# Side-chain changes in a minibinder against a cyanobacterial tRNA deaminase

A surface that mixes small apolar side chains with charged ones poses a chemical problem: a binder must cover the apolar patch closely without stranding nearby charges away from water. Here that surface belongs to tRNA(adenine(34)) deaminase from Cyanophyceae, and the binder is a helical protein of 82 residues. All structures and binding effects described below are computed, and none has been measured.

Target sequence: MSRQQATEKDLACIDIVIAEANAAIDAGKAGVGAMLTWRGDVLAVCHNTYAETHDITAHGEMTVLRKLAEKLDAMSVEEKQDLCMYVTLEPCLMCMAAMSYAGIPRVVYAALSEDANIEQALLEGETARTINDGLVRGPIELVPGVRREQGIRLLERMHMRSGEPDSGVGHTG

Starting binder sequence: RFNLTYEEFKELFKKLSEEDQDFFLDLFKNALSSDDEEKILEYMYYVFEVYLEYENDEDNLDEEEYAELLKKANESMKAIKQ

In the starting model, binder helix 3 lies along the target helix bearing D15, I16, I18 and A19. Binder helix 2 reaches target I16 and V42, while helix 4 covers target E8, K9, A12 and C13. Each round makes one change to the incumbent, the best design so far, and is judged against it.

## The middle of helix 3

Round 1. Put simply, V47->T is predicted to make this binder stick to the target less tightly. Binder V47 rests against target I16 and A19, whereas threonine touches D15 and I16 and leaves A19. The two side chains are similar in shape, so the likely cost is a hydroxyl replacing a methyl group on an apolar surface.

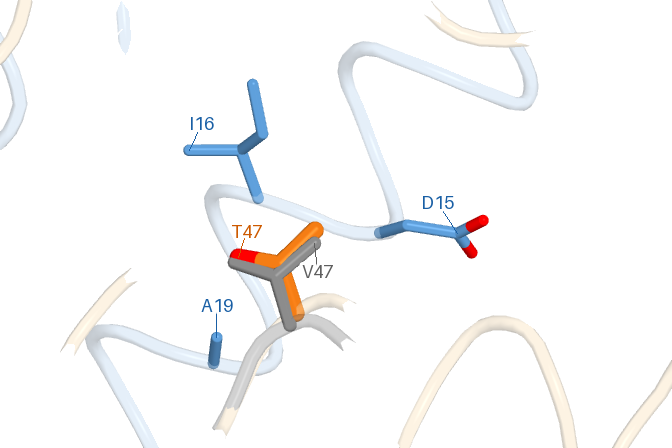
V47->T beside target D15, I16 and A19, with the old side chain in gray, the new one in orange and target residues in blue. Only one of the repeated predictions is pictured each time, with dashes for its possible hydrogen bonds; the text goes by what most predictions agree on, which may be fewer bonds.

Round 2. Y51->R seems, by computation, to diminish affinity sharply. Binder Y51 only grazes target D15, and arginine might seem a natural partner for that carboxylate. However, the variant has no reliable bound arrangement, and the tyrosine's faint contact does not explain so large a loss.

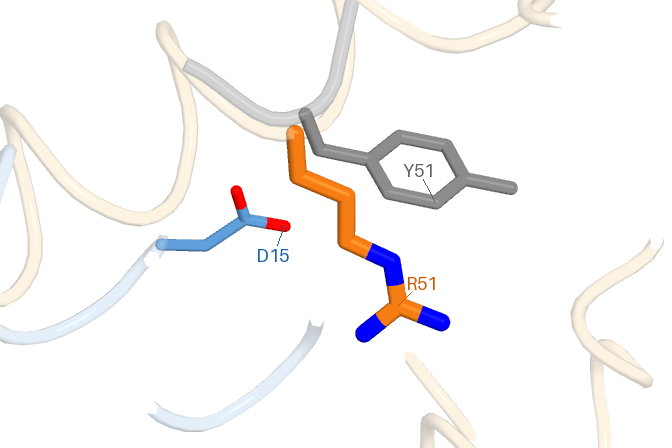
Y51->R beside target D15.

Round 3. The predicted effect of Y51->H on binding is unfavorable. Histidine lies against target D15 and hydrogen-bonds to it, where tyrosine hardly reaches it, and binder E55 gains a salt bridge with target R147. The added contacts do not account for the decline, which suggests that tyrosine contributes something beyond direct contact.

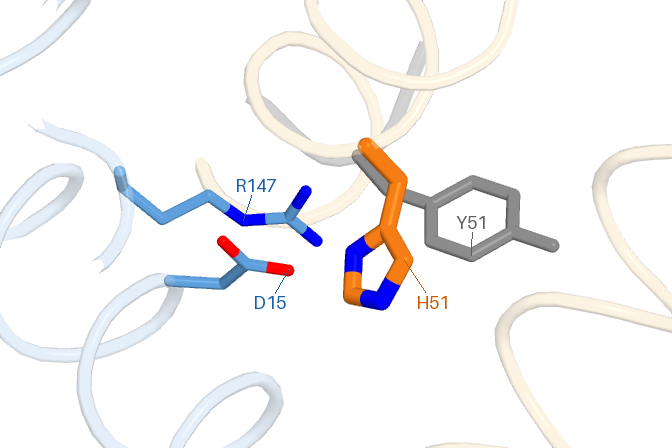
Y51->H with target D15 and R147.

Round 4. With V50->H in place, modelled binding is much weaker than for the incumbent. Binder V50 nestles among target D15, I18 and A19, and the histidine variant cannot be placed on the target with confidence. A larger, polar ring probably fits poorly in a space suited to valine.

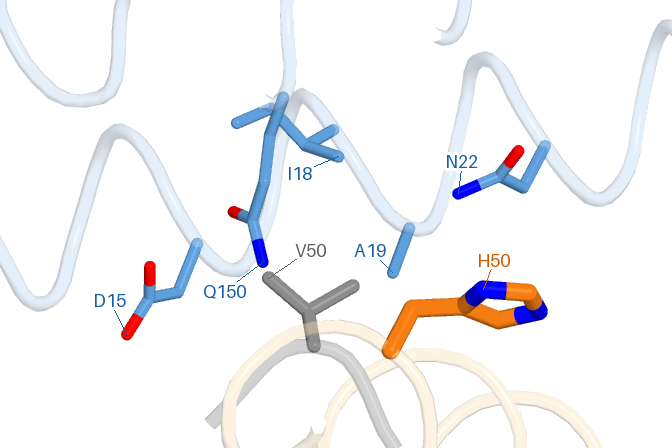
V50->H laid onto the earlier design's pose, with target D15, I18, A19, N22 and Q150.

## Helix 2 and the far end of helix 3

Round 5. A31->V is predicted to make the binder hold the target more tightly. On binder helix 2, alanine reaches only target V42, while valine also meets I16 and V45. Its extra methyl groups plausibly fill an apolar gap between the target's helix and strands. Although binder K81 loses its salt bridge with target D41 in this model, the variant becomes the incumbent.

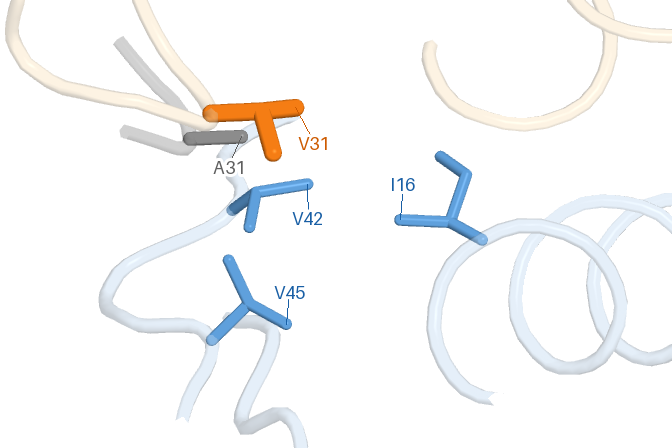
A31->V among target I16, V42 and V45.

Round 6. Y51->F seems to diminish predicted affinity severely. The change removes only the hydroxyl from a side chain that skims target D15, yet no dependable pose remains. With arginine and histidine also faring poorly, tyrosine's combination of ring and hydroxyl may matter, perhaps for the binder's own structure. The contacts cannot settle this.

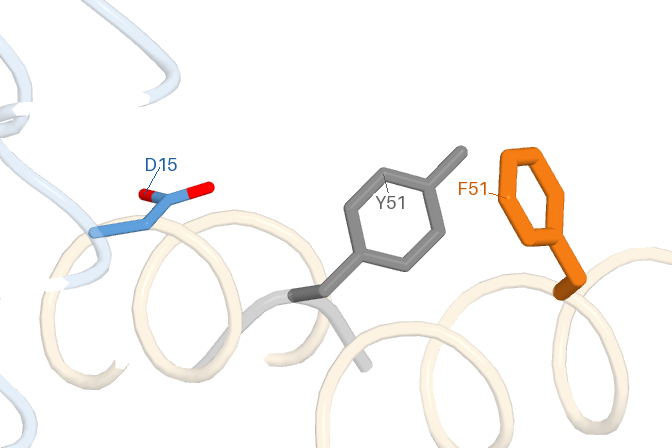
Y51->F laid onto the earlier design's pose, with target D15.

Round 7. The computed effect of V31->I on binding is essentially null. Isoleucine meets the same target residues as valine: I16, V42 and V45. The patch apparently has room for another carbon but offers no reward for it, and the incumbent keeps V31.

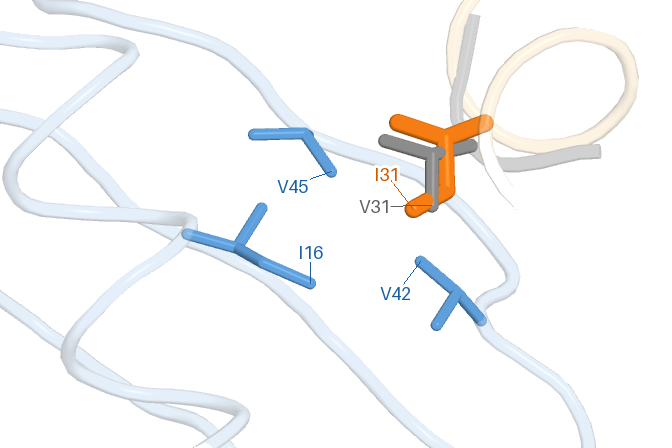
V31->I among target I16, V42 and V45.

Round 8. With Y54->G in place, predicted binding is stronger than for the incumbent. Binder Y54 leans against target R147, whereas glycine hydrogen-bonds to that residue through its own backbone. Binder E53 gains a backbone hydrogen bond to target Q150, and binder E55 now lies against R147 and forms a salt bridge with it.

Removing the ring may let the end of helix 3 settle closer to this polar edge. The salt bridge is unlikely to be the whole reason, since it also appears with Y51->H. The new incumbent carries both V31 and G54.

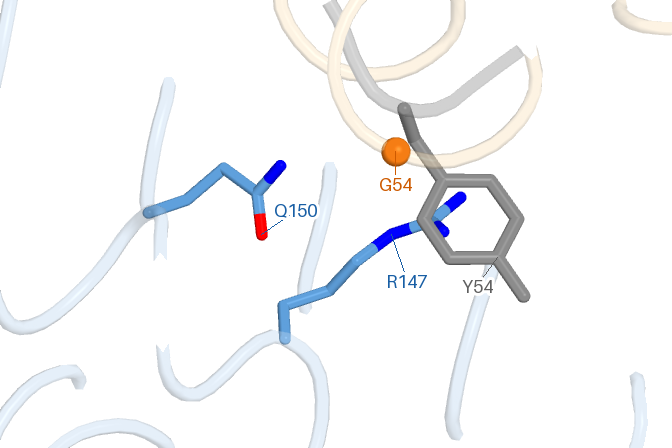
Y54->G with target R147 and Q150.

## The apolar core and its margins

Round 9. V47->K is expected to make the binder stick far less tightly. Valine's contacts with target I16 and A19 give way to a complex with no trustworthy pose. A long, charged side chain is probably hard to bury here, consistent with the earlier cost of polar threonine.

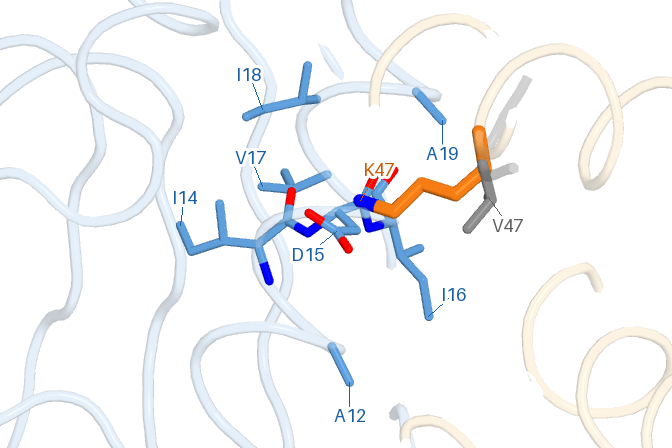
V47->K laid onto the earlier design's pose, with target residues including D15, I16 and A19.

Round 10. In the calculations, S76->R seems to diminish affinity greatly. Binder S76, on helix 4, just brushes target A12, and the arginine variant finds no convincing placement. Target E8 offers an opposite charge nearby, but there may be too little room between the helices for so large a side chain.

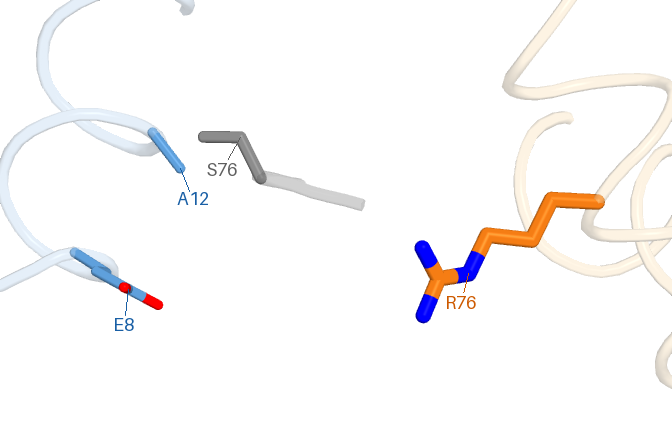
S76->R laid onto the earlier design's pose, with target E8 and A12.

Round 11. The predicted effect of N30->Q is strongly unfavorable. Binder N30, on helix 2, has no persistent contact with the target, and glutamine merely lengthens its amide side chain by one methylene. Even so, the bound pose becomes uncertain, a result the contacts leave unexplained.

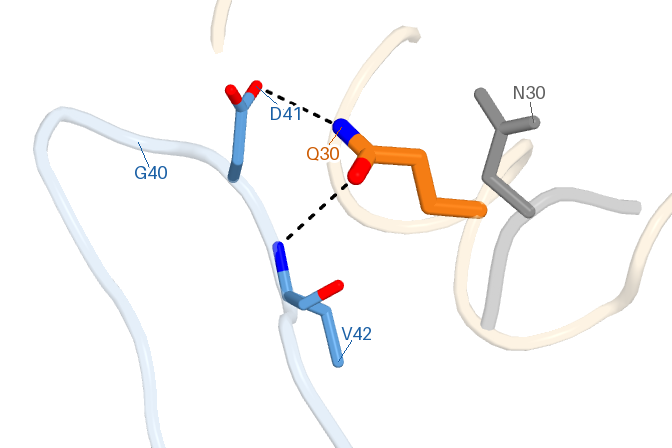
N30->Q near target G40, D41 and V42.

Round 12. With S33->K in place, computed binding is much weaker than for the incumbent. Neither residue makes lasting contact with the target from this binder loop, but the interface shifts elsewhere. Binder Y43 gains a hydrogen bond to the backbone of target I16, and the backbone of binder Q82 gains one to target K9.

Meanwhile, binder Y46 and E55 lose their close packing with target D26 and R147, respectively, and binder E53 loses its backbone hydrogen bond to target Q150. Serine may help shape the loop that positions helix 3.

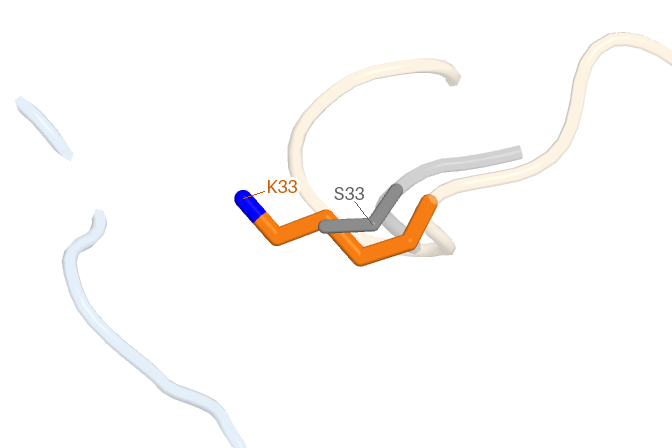
S33->K, with no target residue close enough to be drawn.

Round 13. Put simply, V50->L is predicted to loosen the binder's hold considerably. Leucine preserves the apolar character that valine presents to target D15, I18 and A19, yet it yields no credible pose. Taken with the histidine result, this points to size and shape as constraints at position 50.

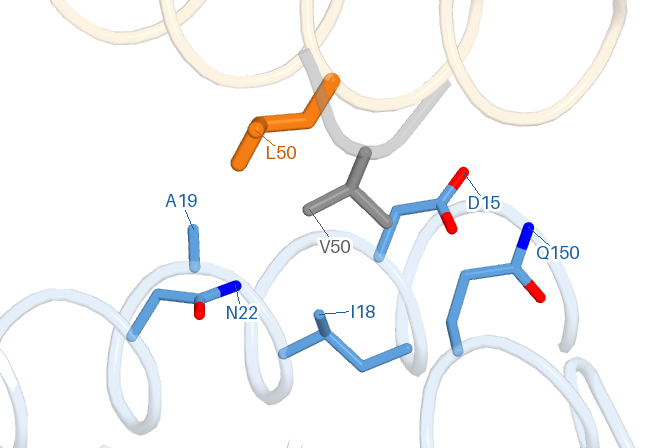
V50->L with target D15, I18, A19, N22 and Q150.

Round 14. V47->T, now made in the design carrying V31 and G54, seems to diminish modelled affinity steeply. Where valine covers target I16 and A19, threonine this time leaves the pose unresolved. The changes adopted elsewhere apparently do not make a hydroxyl acceptable here.

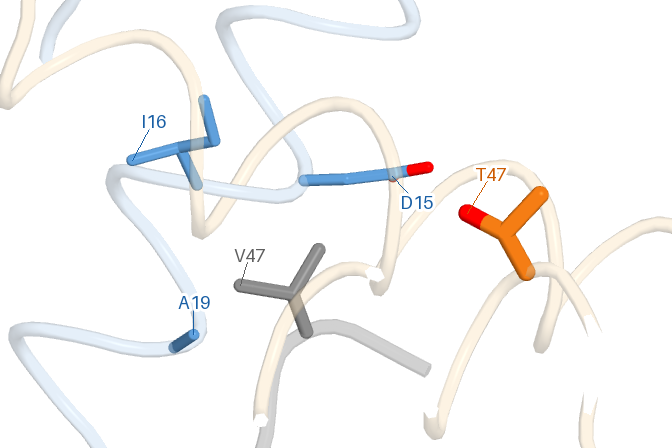
V47->T laid onto the earlier design's pose, with target D15, I16 and A19.

Round 15. The effect of A79->V on binding is computed to be unfavorable. On binder helix 4, both side chains touch target E8 and K9, so the contacts give no clear cause. Valine's lower helix propensity may contribute, as may its extra bulk beside charged residues.

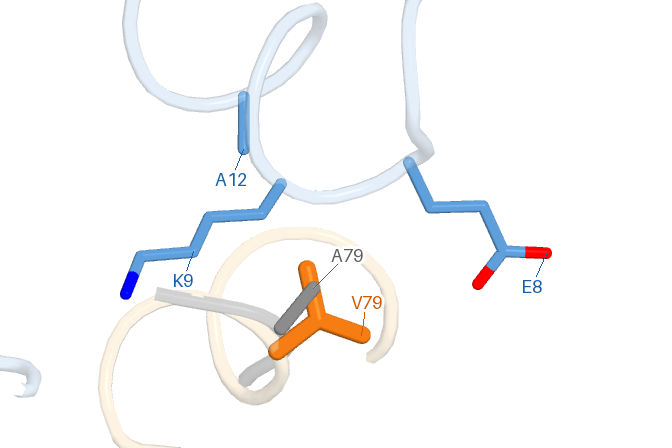
A79->V with target E8, K9 and A12.

## What this target wants from a binder

The best design overall is A31->V + Y54->G, which is predicted to bind far better than the starting design. Its interface is modelled with confidence. In this final model, the salt bridge between binder K81 and target D41 is present, and binder V31 contacts target V42 and V45.

Final binder sequence: RFNLTYEEFKELFKKLSEEDQDFFLDLFKNVLSSDDEEKILEYMYYVFEVYLEGENDEDNLDEEEYAELLKKANESMKAIKQ

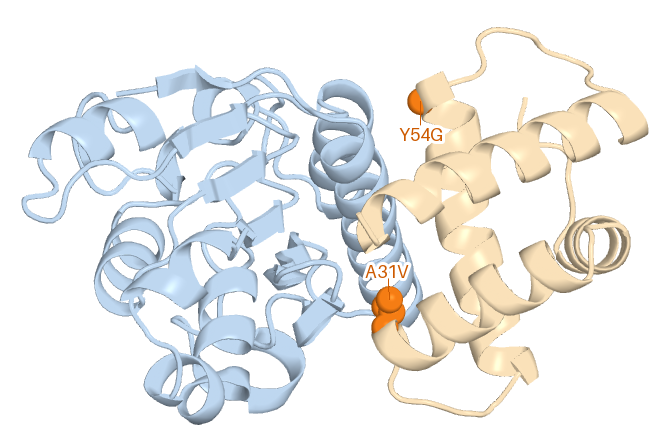
The whole final complex, with the target in pale blue, the binder in pale orange and the side chains that differ from the start as orange spheres.

The predictions favor a closely fitted apolar center. Valines at binder positions 47 and 50 cover the target helix around I16, I18 and A19, and valine or isoleucine at 31 reaches the V42 and V45 strand patch. Binder F28, M77 and I80 extend this cover over target I16, A12 and C13, although none of them is varied here.

Around that center, the models favor matched polar groups. Binder Y43 and Y46 hydrogen-bond to target E20 and D26, while binder E53, E55 and K81 pair with target R153, R147 and D41. These positions are also untested. Glycine is preferred to tyrosine at binder position 54, where the backbone itself meets target R147.

The predictions argue against polar or charged side chains at binder position 47, and against larger ones at 50, 76 and 79. They also favor keeping binder N30, S33 and Y51, where every replacement tried lowers predicted binding even though these residues make little or no contact with the target.